The site considered here, on a bifunctional nuclease family protein from a Deltaproteobacteria bacterium, mixes leucine, valine and phenylalanine side chains with acidic and basic ones. A binder must cover the nonpolar surface without stranding the nearby charges away from water. All structures and effects on binding described below came from computational prediction, and none from experiment.

Target sequence: MMKRLELVRVRLCQRCGRGRAELRCEDGRALTVPLDPARARELSDARPVDDVRPFADLALAELGAAGLVASEVVLDVAHGHLRALVSLVRGGEPEVVACTAQEGVGLAVRGALRLYATDEALAHAAPRPDEHEGPSGPGGSETLH

Starting binder, an 83-residue miniprotein: MRLADATTREGRRAYLEEMRRIAERSGREFQREAREDLRELREERGPLASARALFALGFFVDGPPYDFPDFSLDDALDLLAEI

Modelled complex:
Amino acid sequence: MMKRLELVRVRLCQRCGRGRAELRCEDGRALTVPLDPARARELSDARPVDDVRPFADLALAELGAAGLVASEVVLDVAHGHLRALVSLVRGGEPEVVACTAQEGVGLAVRGALRLYATDEALAHAAPRPDEHEGPSGPGGSETLH
Amino acid sequence: MRLADATTREGRRAYLEEMRRIAERSGREFQREAREDLRELREERGPLASARALFALGFFVDGPPYDFPDFSLDDALDLLAEI
């Protein structure tokens, strides 16, 4: 069974640029997705770097040029790793294409797509109890460092 | 080499490695080249093939941090093999 997710915040280390997307399931469970620097910038600051388009924006444009409409993204587990499945619609029949979890989250956020997780993904990517980085109170605006 | 002509695993690896080198020099140049290659692939093999290639290319263009937590060149090659 799939559960709806929402993005709660992006945390970003200003020194190294590594980050994570903090997501929450509608039933209260949390899920985190590690982000490379470029993906973290896309989700926390929409401004392009050096006139290079954010990957999610480029991807939405290229899918559109191909006549494909992205409709939803599902996070699941394959081969022991979190990944994303993107539903693409052409002429009413959906097709599914795999990508990384960070690509899928970026596409869902930038394209306003519905984002879901399987129970397996929620179990696999649950936050570890001893994560020390920035408990955040009102926190989405604070630098993680 | 054209992405549409990269039909073996060795050819796809060579293509991805060249696109990686382009991206290291210039993200703008990479995006221009990738978009043209994706257009050609779409024309020759259809829209789903171009979508699969798009996501495989995304893994190699995000700059110097090869700190991909869960993704490797072999994973990108596997995505390209689905086209």

Target residues are labelled as such, and all others belong to the binder. The starting binder, which approached the site mainly through helices 2 and 3, served as the initial working design.

The first trial, L54->F/P65->E, changed a helix 3 leucine resting on target F55, A59 and L63, and a loop proline without a steady contact. Its predicted affinity trailed that of the working design by far. No reliable complex emerged, perhaps because the ring was too bulky for the leucine's place.

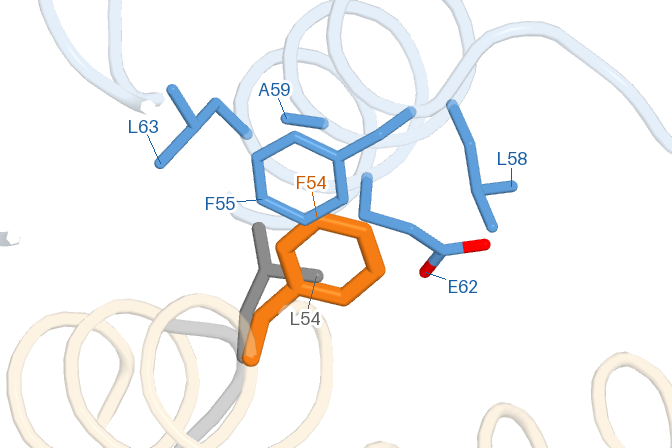
L54->F near target F55, A59 and L63, with the old side chain gray, the new one orange and target residues blue. In every panel, a dashed line is a polar contact in that particular model; the text goes by what most predictions agree on, which may be fewer bonds.

In L38->A/A51->M/D62->V, L38 had grazed target E62, A51 had brushed target L63, L68 and L88, and D62 had touched target A38 and paired with target R39. The changes likely made the binder much looser. Its placement became uncertain, so no single change could be blamed.

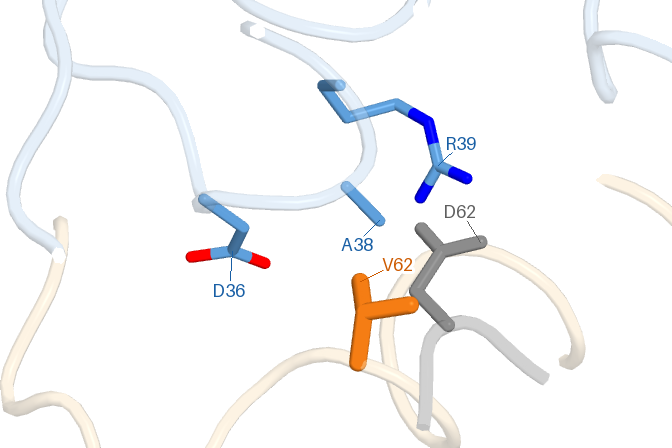
D62->V beside target D36, A38 and R39.

S50->G/A51->M/P64->A combined the same methionine with changes to a serine skimming target A66 and a loop proline with no steady partner. The result was probably a much worse binder. M51 reached target E62, L63, L68 and L88, while L54 lost target L63. Glycine may have loosened helix 3, but the contacts did not explain so large a drop.

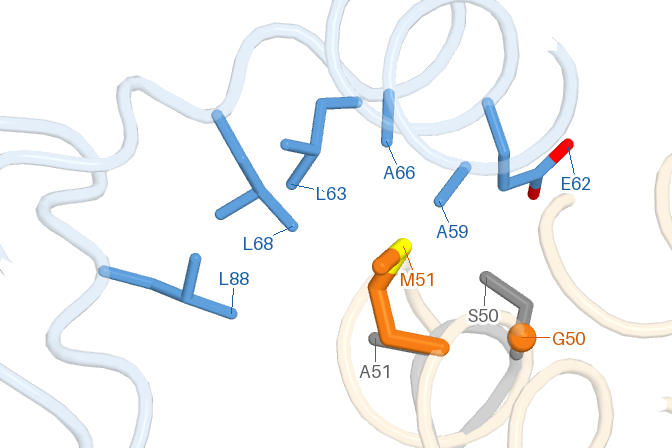
A51->M and S50->G near target E62, L63, A66 and L88.

P47->M/L48->K/D70->Q altered a loop proline lying on target A66, L68 and R90, a helix 3 leucine against target L68 and E95, and an aspartate just reaching target H81. Predicted binding deteriorated sharply. No dependable pose remained, possibly because two compact nonpolar contacts had given way to flexible chains.

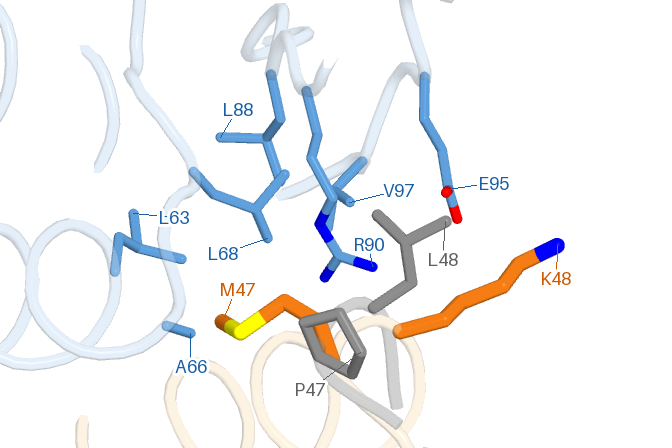
P47->M and L48->K near target A66, L68, R90 and E95.

R42->Q/L48->F/F55->Y changed the helix 2 contact with target A66, the same leucine, and a helix 3 ring seated on target V97, C99, E103 and L107. The set was predicted to be strongly unfavorable. The complex was unresolved, though burying a tyrosine hydroxyl on a mostly nonpolar patch was one plausible cost.

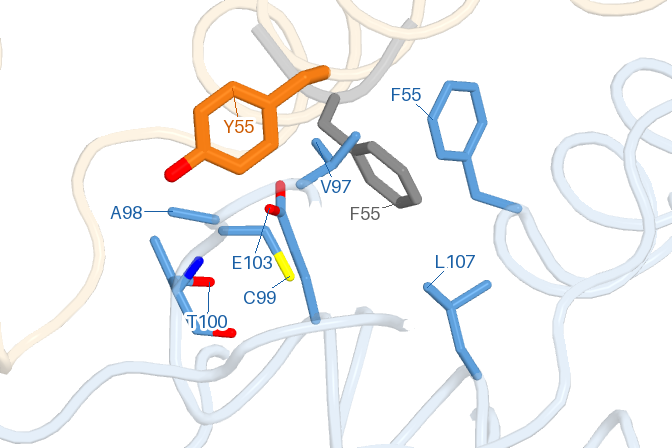
F55->Y near target V97, C99, E103 and L107.

In R52->M/L79->F, the arginine had lain against target V97 and the helix 4 leucine had scarcely met target A98. Computed affinity fell far below that of the working design. With no trustworthy pose, the cause remained unclear.

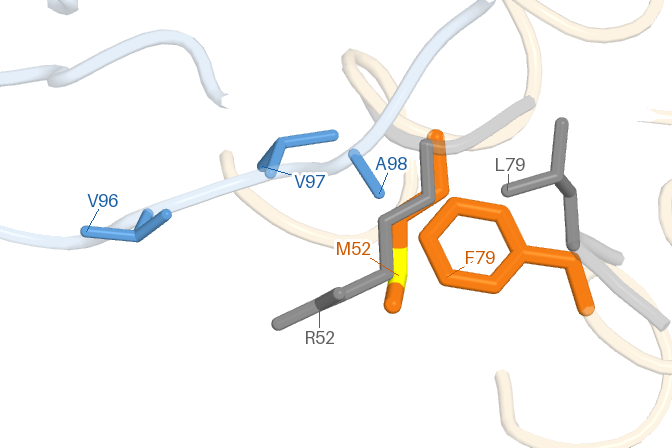
L79->F and R52->M beside target V96, V97 and A98.

L48->Q/R52->Y/F55->H replaced three helix 3 residues that together covered target L68, V97, C99 and L107. This likely gave a much looser binder. It found no convincing position, consistent with polar glutamine and histidine being poor substitutes on a hydrophobic surface.

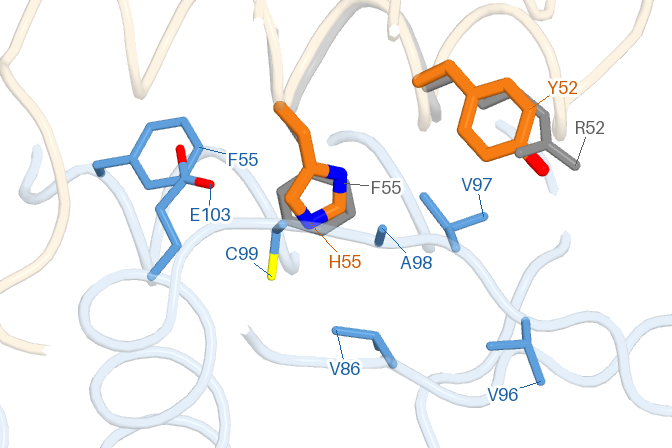
F55->H and R52->Y near target V97, C99 and E103, with the variant laid onto the earlier pose.

Q31->R/L48->Q/D70->K revisited positions 48 and 70 and removed a helix 2 glutamine that touched target L58 and hydrogen-bonded to the backbone of target R53. The prediction was of a far worse binder. No firm pose was obtained, and repulsion between R31 and target R53 may have contributed.

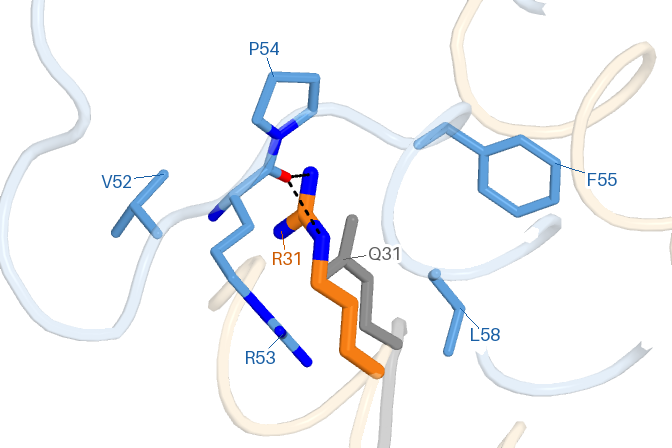
Q31->R near target V52, R53 and L58.

R35->L/L48->R/D67->S changed L48, a loop aspartate without a steady contact, and a helix 2 arginine that touched target L58 and paired with target E62, close to the like charge of target R53. Modelled binding deteriorated. L35 kept the packing, and R48 and R52 formed salt bridges with target E95, but position 48 lost target L68. Exposed ion pairs perhaps repaid too little of that nonpolar contact.

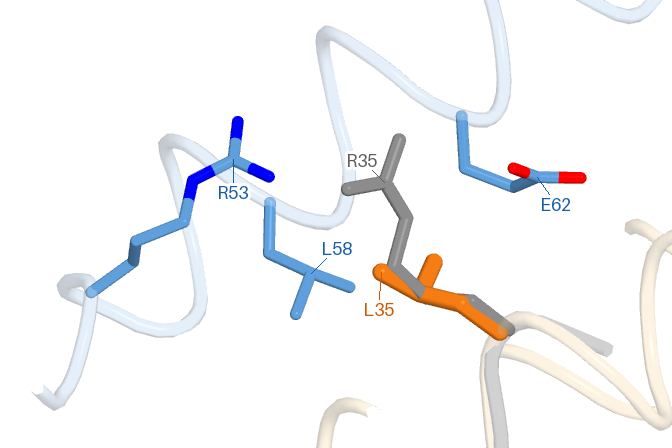
R35->L near target R53, L58 and E62.

P47->R/L54->V/D62->Q altered the proline on target L68 and R90, the leucine on target F55 and L63, and the partner of target R39. The combination was computed to be highly unfavorable. Q62 hydrogen-bonded to target R39 and V54 shifted toward target L58 and E62, while R47 lost target L68 and sat near target R90, where it was presumably repelled.

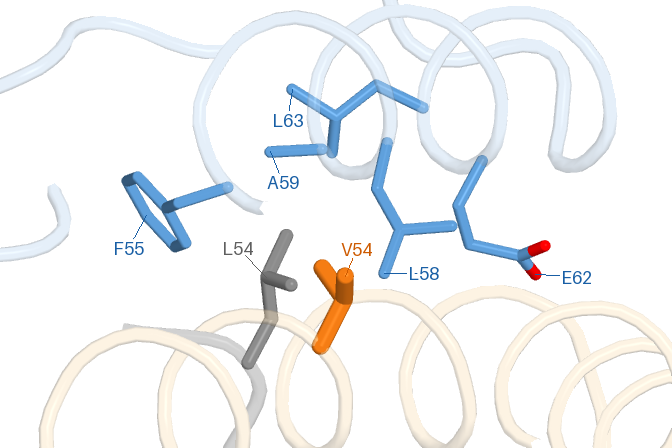
L54->V among target F55, L58, A59, E62 and L63.

L54->V/D70->E repeated the valine and lengthened the helix 4 aspartate that grazed target H81. Expected affinity roughly equalled that of the working design, which was retained. V54 kept only target A59, while E70 settled against target H81. Valine thus seemed tolerable, pointing to the other two changes as the source of the previous loss.

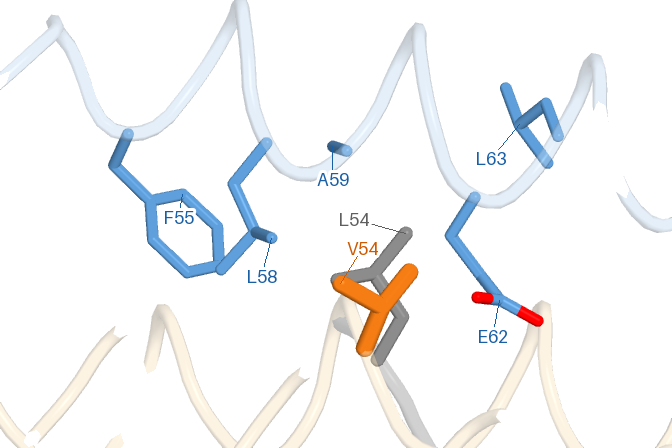
L54->V near target F55, A59 and L63.

G58->V/D62->W enlarged a helix 3 glycine just touching target F55 and E103, and the aspartate paired with target R39. The binder likely became much looser. V58 met target F55, but L54 lost it, and W62 hardly reached target R39. The added bulk may have displaced the helix.

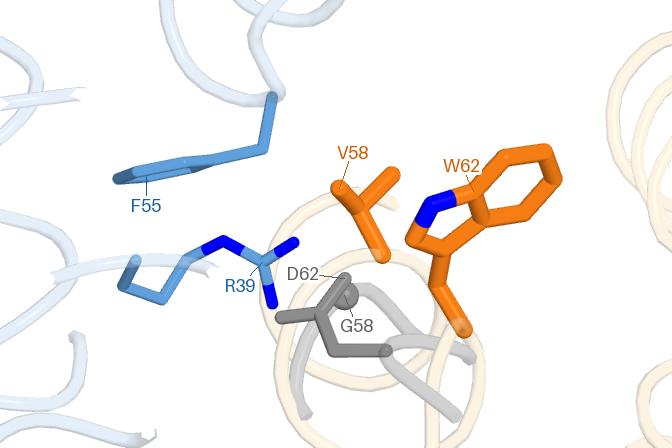
D62->W and G58->V near target R39 and F55, with the old binder laid onto the new pose.

Q31->A/R35->L/L48->F changed the residues meeting the target R53 backbone, target E62 and target L68, respectively. It probably yielded a much worse binder. No credible complex formed; the lost hydrogen bond and a poorly fitting ring were both possible causes.

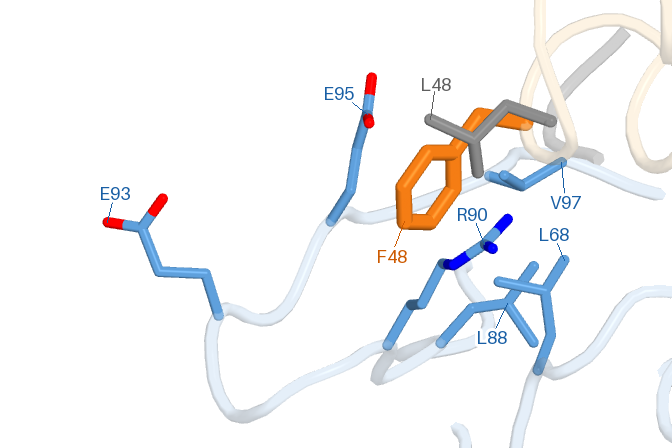
L48->F near target L68, L88 and E95.

Q31->L/F71->Y exchanged the same glutamine and a helix 4 ring resting on target T100. Predicted binding weakened. L31 only skimmed target L58, and Y71 had no steady partner. Like alanine, leucine cannot supply a side-chain hydrogen bond, which may have mattered.

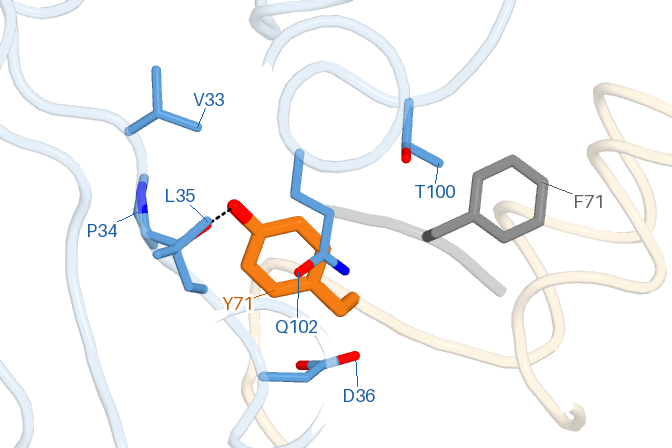
F71->Y near target L35, D36, T100 and Q102.

D62->V/D75->E removed the salt bridge to target R39 and lengthened a helix 4 aspartate that lacked a steady contact. The pair was favorable for predicted binding and entered the working design. V62 lay against target R39 and F55, and its backbone hydrogen-bonded to target R39. F55 gained target V86 and F59 gained target A98 and C99, although F71 left target T100. Since E75 showed no steady contact, better nonpolar seating of helix 3 was the likelier explanation. The valine's earlier setback may therefore have reflected its companions.

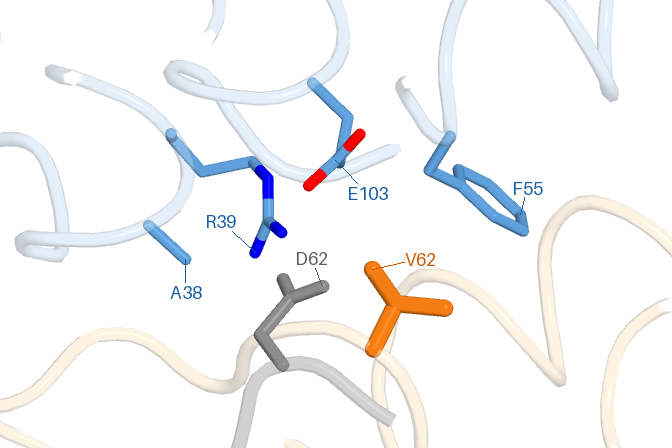
D62->V near target A38, R39, F55 and E103.

F30->W/E33->R/A51->M changed a helix 2 ring grazing target F55, a glutamate with no steady partner, and the alanine brushing target L63, L68 and L88. Predicted affinity exceeded that of the working design, and all three were carried forward. W30 rested on target F55, M51 on target E62, L63 and L88, and L48 gained target L88. R33 made no lasting contact, and R35 lost its salt bridge. The larger side chains probably filled space left open before.

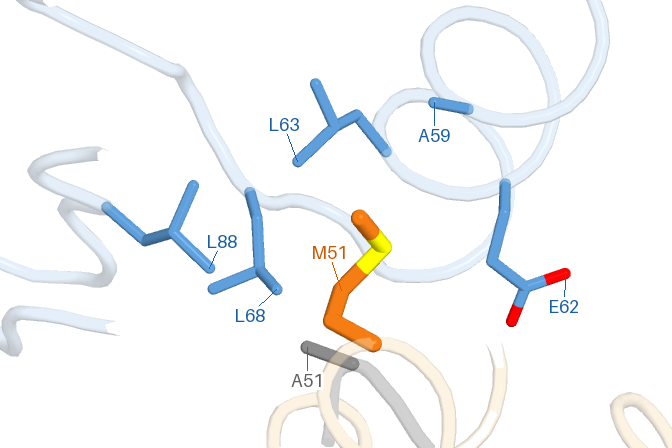
A51->M among target A59, E62, L63, L68 and L88.

L38->N/M51->V/E75->D changed the leucine skimming target E62, the new methionine, and E75, which by now paired with target R83. This likely loosened binding greatly. V51 retained only target L63, N38 and D75 had no steady contacts, and P47 and L48 also lost packing. Reach appeared to matter, since valine and aspartate kept the chemical character of the residues they replaced.

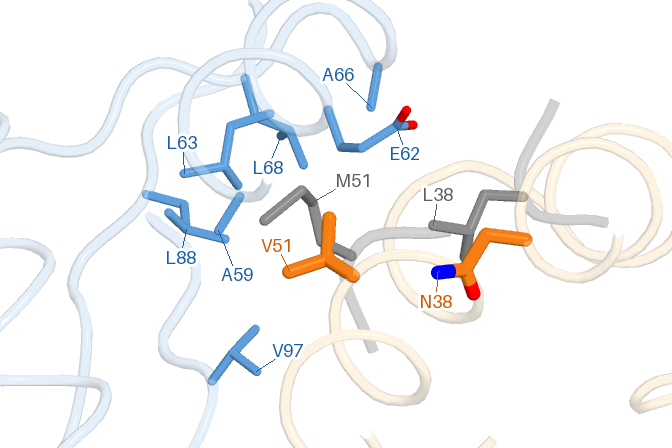
M51->V and L38->N near target E62, L63 and L88.

R35->G/S50->G/P64->A removed an arginine now only grazing target L58, a serine hydrogen-bonded to target E62, and a loop proline brushing target T100 and Q102. The variant was probably a better binder and became the working design. The glycines contributed little contact, but L38 settled on target E62, L54 gained target L58, and the A64 backbone hydrogen-bonded to target D36. Alanine has the amide hydrogen that proline lacks, which could explain that bond. S50->G, A51->M and P64->A had fared badly together in the starting binder, so their value evidently depended on context.

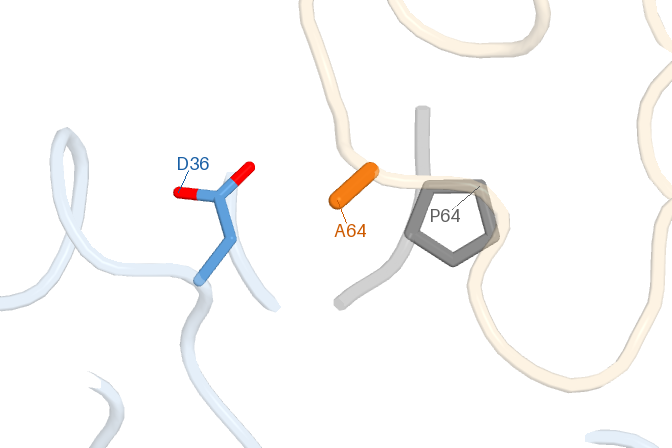
P64->A beside target D36, with the old binder laid onto the new pose.

R42->E/P47->I reversed the charge of an arginine that paired with target E62 and touched target A65 and A66, and replaced the proline on target R90. Predicted binding deteriorated severely. No reliable pose survived, plausibly because a salt bridge became a repulsion, although losing the rigid proline could also have contributed.

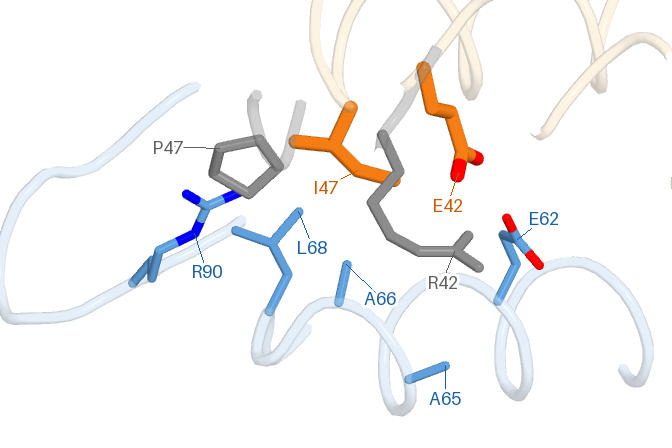
P47->I and R42->E near target E62, A65, A66 and R90.

The best design overall carried F30->W/E33->R/R35->G/S50->G/A51->M/D62->V/P64->A/D75->E. It was predicted to bind far better than the starting binder, with a confidently modelled interface.

Final sequence: MRLADATTREGRRAYLEEMRRIAERSGREWQRRAGEDLRELREERGPLAGMRALFALGFFVVGAPYDFPDFSLDEALDLLAEI

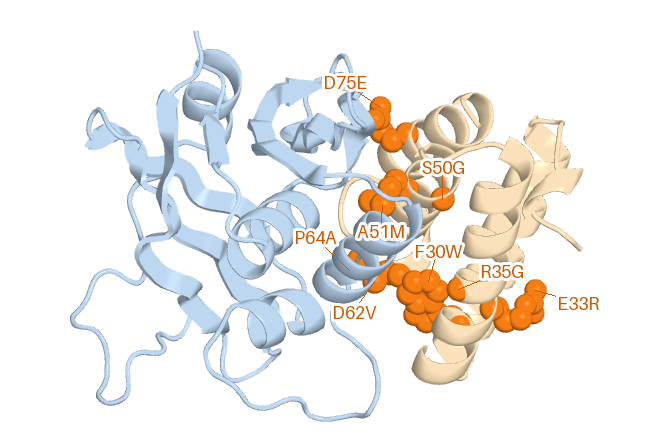
The final complex, with the target pale blue, the binder pale orange and side chains differing from the start as orange spheres.

The predictions favored a nonpolar face on helix 3: leucine at 48 and a long methionine at 51 around target L88, an aliphatic residue at 54 on target A59, phenylalanines at 55 and 59 over target V97 to T100, and valine at 62 against target F55. W30 added cover over target L58. Around this core they favored well-placed polar groups: Q31 at the target R53 backbone, the A64 backbone at target D36, and R28, R42 and E75 opposite target D51, E62 and R83.

The predictions disfavored variants that replaced P47 or L48, put polar rings at 55, added bulk at 54 or 58, shortened M51, removed the Q31 amide or placed like charges beside target E62, R53 or R90. Because every trial combined changes, these preferences remained inferences, but they consistently suggested that well-fitted nonpolar packing counted for more than additional salt bridges.